Side-chain variants of a minibinder against RhaR

A tryptophan on a strand near the start of the chain marks the site studied here on RhaR, an HTH-type transcriptional activator from Alphaproteobacteria. All structures and binding outcomes were computed, and none was tested by experiment.

Target sequence: MAVDADWKIAAHADTATAAIDLCRIHWPTPFELTLCEAAPTISLNLAPPHGHKEGRYAAPRADFLPMGDILFHPAGTRLETRGLGGDQSFLRVMFRDRAPGGGEGPDLDIDPADPHVQRALLDVRQPEVAGAMRRIADELARPGMASAFLLDGLTTLLAVDLARGLGRLSEEDEPARGGLAGWQLNRVRERIAEADIQPPTVSELATLVRLSPRHLSRAWRASTGTTLSDAVEDARQARAEAMIRAGDRQLKEIAYLLGFSSPSSFSTAFRRRTGMSPQEFARR

Starting binder, 86 residues: SEQALKDRLERQFEQLQGAVLNFSAEARRELQGIQLKDADKRSGADPADIYRELRAYMRRLIEQAEKVDTPAAREVLRVARRLLRE

In silico complex, binder last:
């Protein structure tokens, strides 16, 4: 099957916060796609009713779920989608800012692999969001008096309401829902324990398990009862002590292997943690 | 390798999507058309052919953006010229 679909932008508008496209597409056959949006995007299915599409954000680990009429696509998140084909029309609202709340919106500190999050993103049911999306679609299809002014107001309202809903979803996905998945916890522990390379940063660990640094830190505490920063620093300190006891390296080599910029910064950090210099520790 | 080309395509699609968002609806439509051809897991579309189409798109995009003096056009030029040098 070829994705030789004929697709068109039937109408469009640009507002201060978003680009809006009313789209039509003809799929000659059933389709399966992997898509990634560079900007936060929300869509409304207009035809055929009920869409009859499935999607998942965390392939291959997540199952396909039915897509509702309104889907939110976080920026930089891969979506696998499949459908029966035929004629489809839909509205797309593509926000210019990375966070749909006008730069002051919440970080999207949500895990697309969480089944609760996936259902919420694949089937957005906030009544205020649905209302705004339908009004935008109606206005774009049949512009009336002050159309540009109305669309600007509607997309602003949509951005705020969506940001608030995503913020609530983020709070629901916090420690009470459990911590890290087993594979995430194992992956983080394995990376922290790797002795042959420099210790990880929190940002590096977050990338490894496909979370934001803030979400990783919260989920780690929920899973382990300790802070992630302390876990990383404890492992780094244990390696420092082991290397000093082994006695086969200069202190500047140890500092470099542990990711310190200089021997003096290593000595300062070591004293802060142990109460003595590395040299004093080595004599014990 | 085929995987290295696929990884490059994915990165370039993402960067171009961002760049054209503020530039024109036609640029968004054209990019999406190429992306849909690449995204079809069953089509057998050759990644090299998709890459050639994307490079041709970038040249047309540069030509269009050179005709206007807006911040959006300057961003398009910056991104498209950089990607063509890869």
């Amino acid at each position: 099957m070829a994705v030789d679909a004929d697709w068109k932008i039937a109408a469009h508008a640009d507002t201060a916060t978003a680009a809006i496209d009313l789209c039509r597409i003809h799929w000659p056959t059933p389709f399966e796609l992997t898509l990634c949006e560079a900007a936060p995007t929300i869509s409304l299915n207009l035809a055929p009713p009920h869409g009859h599409k499935e999607g998942r954000y965390a392939a291959p680990r997540a199952d396909f779920l039915p897509m509702g009429d309104i889907l939110f696509h976080p920026a930089g998140t891969r979506l696998e989608t499949r459908g029966l084909g035929g004629d489809q029309s839909f509205l797309r609202v593509m926000f210019r800012d990375r966070a749909p709340g006008g730069g002051e919106g919440p970080d999207l500190d949500i895990d697309p692999a969480d089944p609760h999050v996936q259902r919420a993103l694949l089937d957005v049911r906030q009544p205020e969001v649905a209302g705004a999306m339908r009004r935008i679609a109606d206005e774009l299809a049949r512009p009336g008096m002050a159309s540009a002014f109305l669309l600007d107001g509607l997309t602003t309202l949509l951005a705020v309401d969506l940001a608030r809903g995503l913020g609530r979803l983020s709070e629901e996905d916090e420690p009470a829902r459990g911590g890290l998945a087993g594979w995430q916890l194992n992956r983080v522990r394995e990376r922290i324990a790797e002795a042959d390379i420099q210790p990880p940063t929190v940002s590096e660990l977050a990338t490894l398990v496909r979370l934001s640094p803030r979400h990783l830190s919260r989920a780690w505490r929920a899973s382990t009862g300790t802070t992630l920063s302390d876990a990383v620093e404890d492992a780094r300190q244990a390696r420092a002590e082991a290397m000093i006891r082994a006695g086969d390296r200069q202190l500047k080599e140890i500092a470099y292997l542990l990711g310190f910029s200089s021997p003096s910064s290593f000595s300062t950090a070591f004293r802060r943690r142990t109460g003595m210099s590395p040299q004093e520790f080595a004599r014990r | 390798s085929e995987q290295a080309l696929k990884d490059r395509l994915e990165r370039q699609f993402e960067q171009l999507q961002g760049a054209v968002l503020n530039f024109s609806a036609e640029a968004r439509r054209e990019l999406q058309g190429i992306q849909l051809k690449d995204a079809d897991k069953r089509s057998g579309a050759d990644p090299a052919d998709i890459y050639r189409e994307l490079r041709a798109y970038m040249r047309r995009l540069i030509e269009q953006a050179e005709k206007v003096d807006t911040p959006a056009a300057r961003e398009v030029l910056r991104v498209a010229r950089r990607l063509l040098r890869e």

The binder met the target through helix 1, helix 2 and the following loop. Each step applied one or two substitutions to the best design so far, called the template.

Step 1 made R29Q in helix 2. Versus the template, this variant was predicted to be a far stronger binder. The arginine had rested against target Trp7 and Ile9, with a backbone hydrogen bond to Trp7. Glutamine touched Lys8 as well and hydrogen-bonded to the Ile9 backbone, suggesting that its amide suited the exposed peptide groups of this strand. Contacts also formed farther along, including a salt bridge from binder Lys41 to target Glu32. R29Q was carried forward.

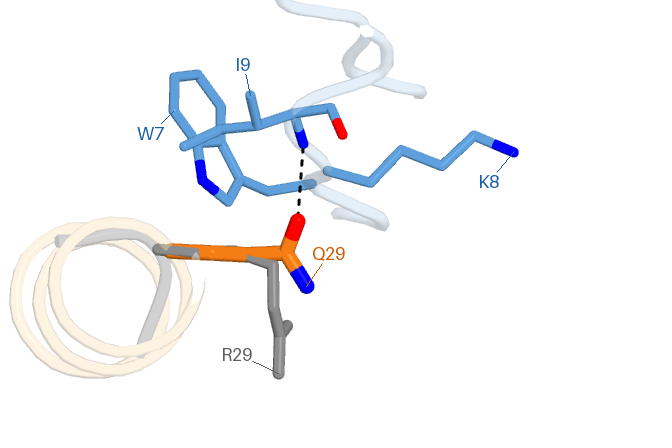
R29Q beside target Trp7, Lys8 and Ile9, with the old side chain gray, the new one orange and target residues blue. Dashes in these pictures mark polar contacts in a single prediction; the discussion ignores those that don't recur across predictions.

Step 2 combined G33L in helix 2 with R42A in the loop. Under these substitutions, the modelled interaction was essentially undisturbed. Leucine leaned on target Trp7, which glycine had only grazed, while alanine gave up the arginine's packing and hydrogen bond at target Pro30. The effects may have been small or may have cancelled, and the template stayed.

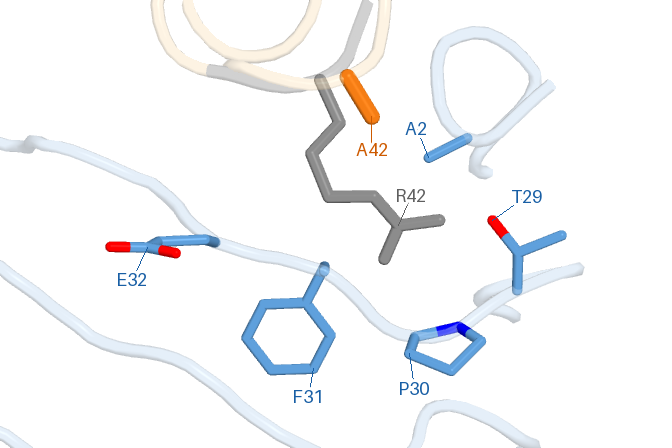
R42A near target Pro30, Phe31 and Glu32.

Step 3 introduced E14F in helix 1. The variant's predicted engagement with the target intensified. Glutamate had scarcely reached target Cys36, Ala38 and Gly76, whereas phenylalanine lay against these and Glu37. The ring probably covered this loop surface better than a flexible, charged side chain could. E14F joined the template.

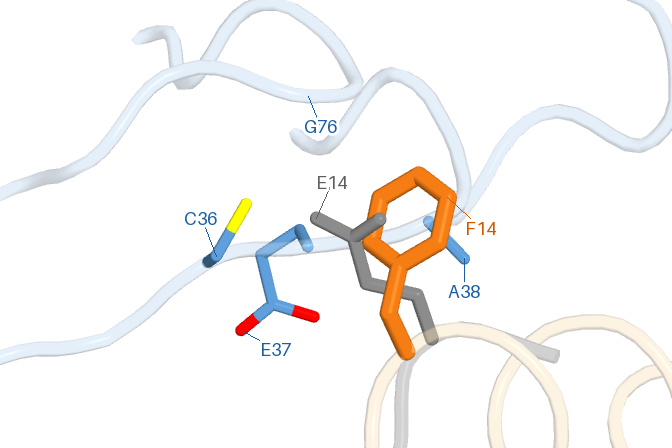
E14F with target Cys36, Glu37, Ala38 and Gly76.

In step 4, Q29F in helix 2 was expected to weaken binding. Phenylalanine still touched target Trp7, Lys8 and Ile9 but could not hydrogen-bond to the Ile9 backbone. New contacts elsewhere, including a salt bridge from binder Arg28 to target Asp14, apparently did not compensate. Glutamine was retained.

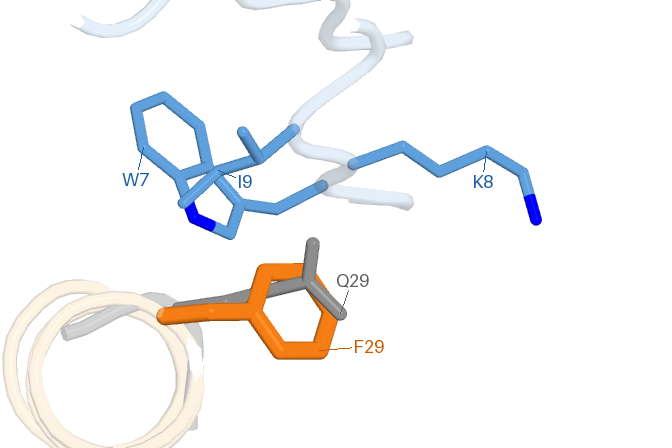
Q29F with target Trp7, Lys8 and Ile9.

When step 5 made Q29W, binding was predicted to be poorer than the template's. Tryptophan likewise kept the packing along the strand and lost the bond to target Ile9. Its ring can donate a hydrogen bond, so glutamine's advantage probably lay in the reach and orientation of its amide. The substitution was dropped.

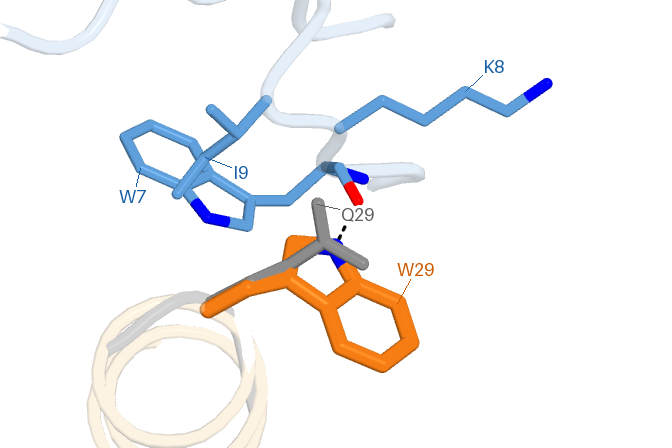
Q29W with target Trp7, Lys8 and Ile9.

Step 6 placed A25P in helix 2. The takeaway was that predicted binding deteriorated sharply. Alanine had sat against target His12, but the variant could not be placed reliably on the target, leaving its contacts unknown. Proline lacks the backbone hydrogen that helices depend on and may have distorted this segment. Alanine stayed.

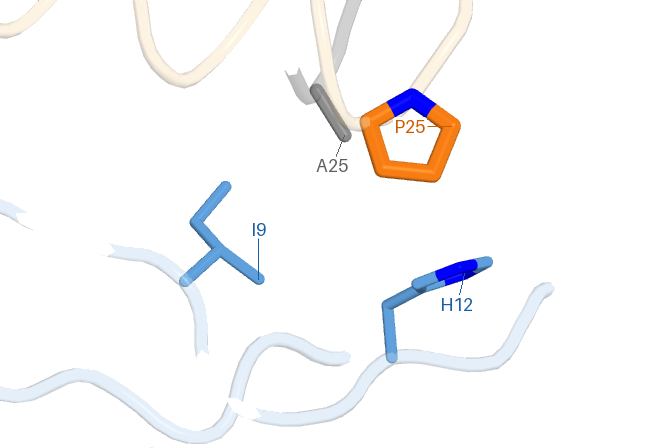
A25P near target Ile9 and His12.

Step 7 made Q32V in helix 2. Versus the template, the variant was predicted to be about as good a binder. Valine rested on target Trp7 as glutamine had, suggesting that this contact did not require an amide. The template was unchanged.

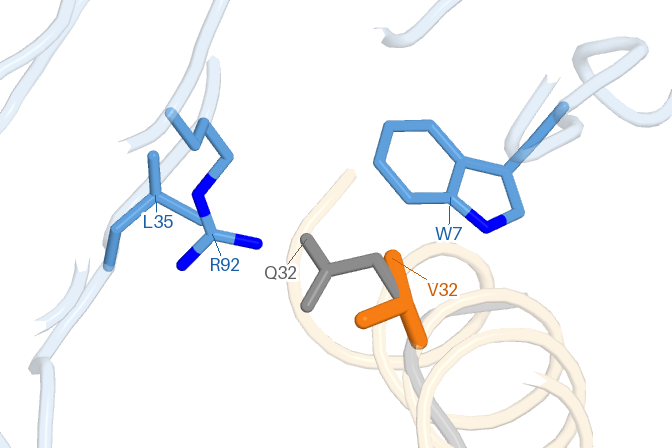
Q32V near target Trp7, Leu35 and Arg92.

Step 8 paired Q32R in helix 2 with D40N in the loop. Due to these substitutions, the modelled interaction was reinforced. Arginine kept the contact with target Trp7 and added a salt bridge to Glu37, despite approaching the target's like-charged Arg92. Where aspartate had touched target Leu33, asparagine also reached Trp27 and Phe31 and hydrogen-bonded to the Glu32 backbone. A neutral amide plausibly suited that nonpolar patch better than a carboxylate. Binder Lys41 meanwhile lost its salt bridges. Neither substitution could be credited alone, and both were carried forward.

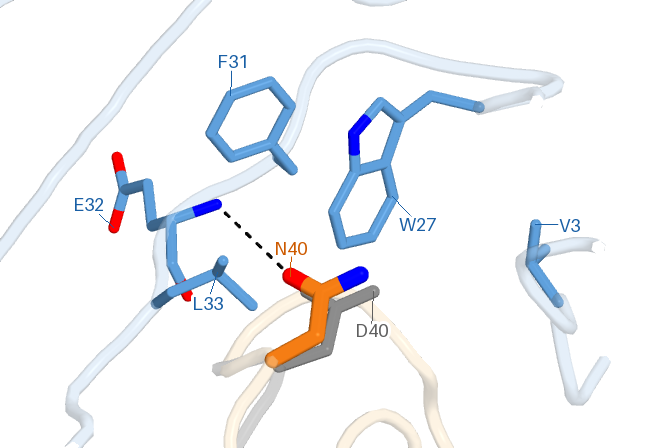
D40N among target Trp27, Phe31, Glu32 and Leu33.

Step 9 made R42K and G44M in the loop. The variant's predicted engagement remained about steady. Arginine had lain against target Pro30 and Phe31 and formed a salt bridge with Glu32, whereas lysine merely touched Glu32. Methionine found no lasting partner where glycine had brushed target Ala2. This stretch of loop seemed tolerant, and neither change was kept.

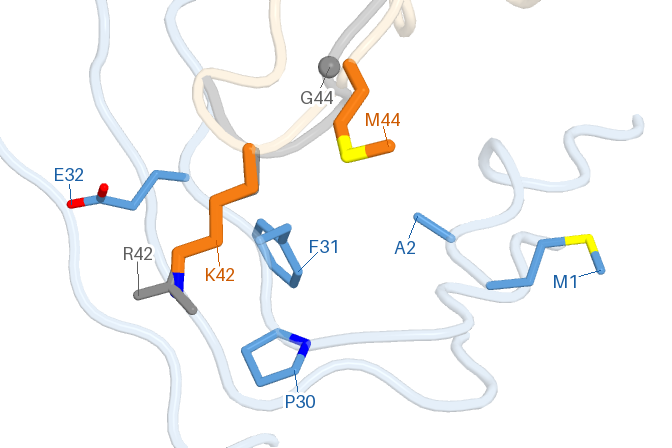
R42K and G44M near target Ala2, Pro30, Phe31 and Glu32.

In step 10, E10M in helix 1 together with R42K in the loop was expected to weaken binding greatly. The salt bridges to target Arg78 and Glu32 disappeared, and neither new side chain held a stable contact. The binder shifted, and its Gln17 lost hydrogen bonds to the backbone of target Cys36 and Ala38. Loosening of helix 1 may account for the decline, which could not be assigned to either substitution. Both were discarded.

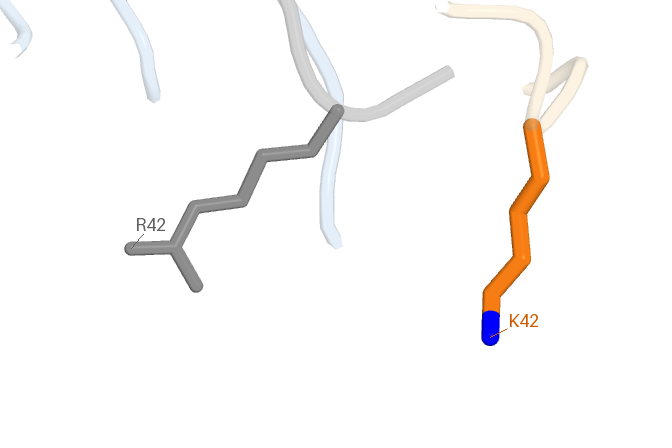
R42K, with the old binder laid onto the new pose and no target residue near enough to draw.

When step 11 made R42V alone, binding was predicted to be comparable. Valine still touched target Phe31 but gave up Pro30 and the salt bridge to Glu32, implying that this charge pair in the loop contributed little. The template stood.

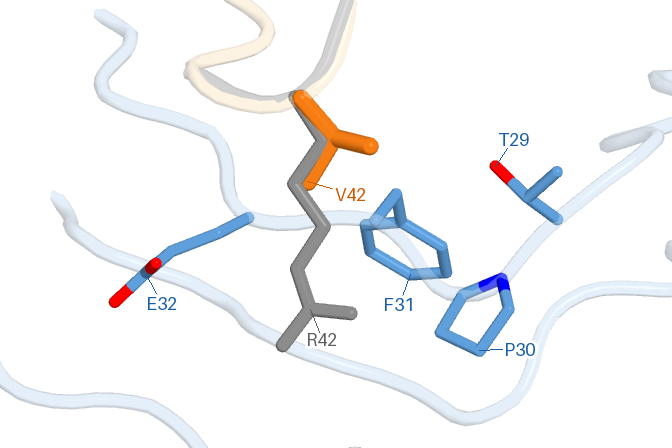
R42V near target Pro30, Phe31 and Glu32.

Step 12 combined R28N in helix 2 with A45L in the loop. The upshot was that predicted binding deteriorated. Arginine had formed a salt bridge with target Asp21 and lain along Met94, both of which the shorter asparagine hardly reached. Binder Gln29 also lost its bond to target Ile9. Leucine met target Ala2 more fully than alanine had, but apparently too little to offset those losses. The pair was not kept.

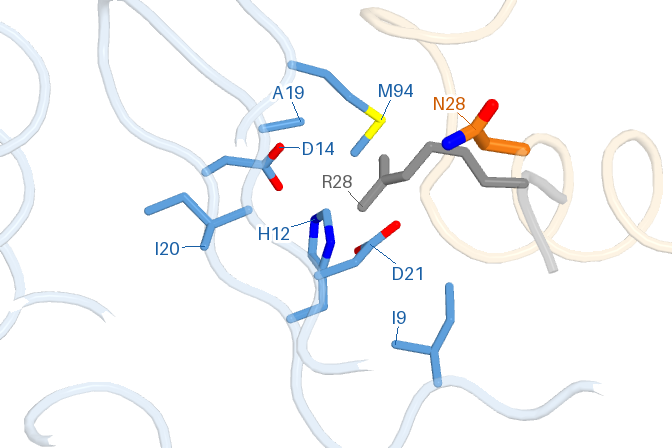
R28N near target Asp14, Asp21 and Met94.

Step 13 made Q29G in helix 2. Versus the template, this variant was predicted to be a far weaker binder. Glutamine's packing and hydrogen bond gave way to a glancing contact with target Trp7, and the binder shifted. Losing the packing that the aromatic replacements had preserved, perhaps along with helix stability, could explain the larger decline. Glutamine remained.

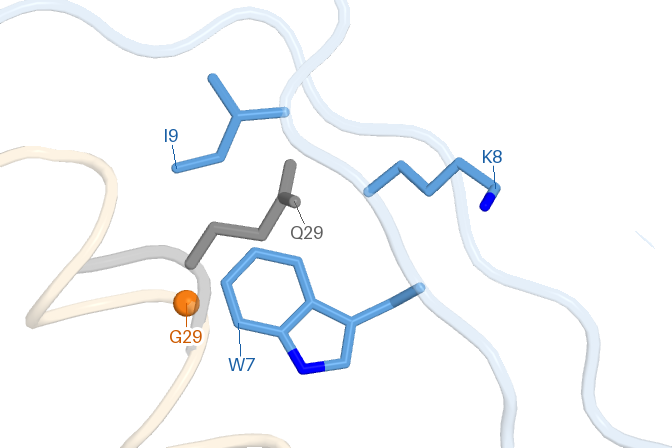
Q29G with target Trp7, Lys8 and Ile9.

Step 14 paired F14I in helix 1 with R28A in helix 2. Due to these substitutions, the modelled interaction was undermined. Isoleucine retained the ring's contacts with target Cys36 and Ala38 but not Glu37 or Gly76, and alanine lost the arginine's hold on target Asp21 and Met94. Either loss or both could have been responsible, and the template was retained.

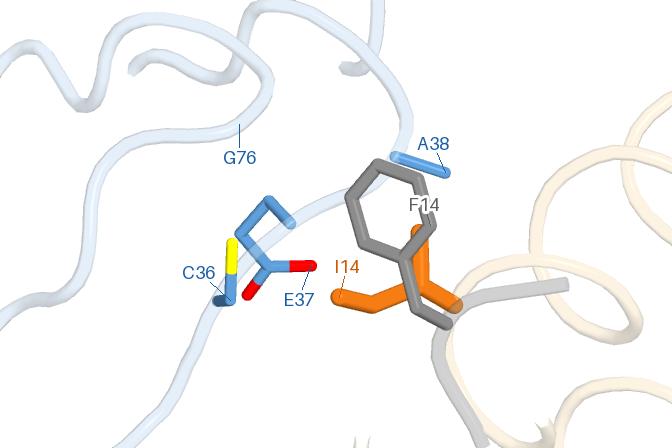
F14I with target Cys36, Glu37, Ala38 and Gly76.

Step 15 introduced E10I in helix 1. The variant's predicted engagement remained roughly steady. Isoleucine made no lasting contact in place of the salt bridge to target Arg78, so that bridge appeared dispensable, and its loss alone did not explain step 10. E10I was not adopted.

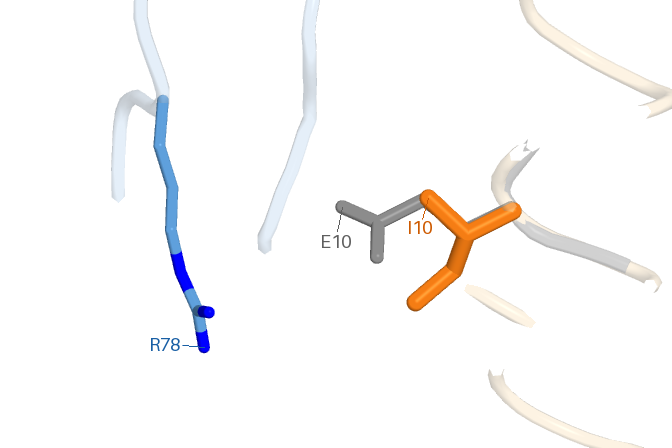
E10I near target Arg78.

The best design overall carried E14F, R29Q, Q32R and D40N. Its interface was modelled with confidence, and it was predicted to bind far better than the start.

Final binder: SEQALKDRLERQFFQLQGAVLNFSAEARQELRGIQLKDANKRSGADPADIYRELRAYMRRLIEQAEKVDTPAAREVLRVARRLLRE

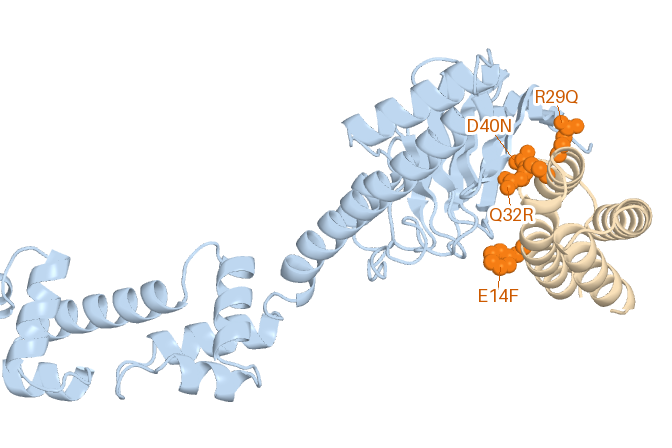
The final complex, with the target pale blue, the binder pale orange and side chains that differ from the start as orange spheres.

Against this target, the predictions most clearly favored glutamine at binder position 29, lying along target Trp7 to Ile9 and bonding to the strand backbone. They also favored phenylalanine at position 14 to cover the target loops around Ala38 and Gly76. Binder Arg32 and Asn40 were favored as a pair, offering a positive charge to target Glu37 and a neutral amide beside Trp27, Phe31 and Leu33. Binder Arg28, reaching target Asp21 and Met94, seemed worth keeping, although it was only replaced alongside other substitutions. Binder positions 10 and 42 each tolerated losing a salt bridge, but E10M with R42K was strongly disfavored. The predictions also argued against proline at position 25 and against arginine, phenylalanine, tryptophan or glycine at position 29.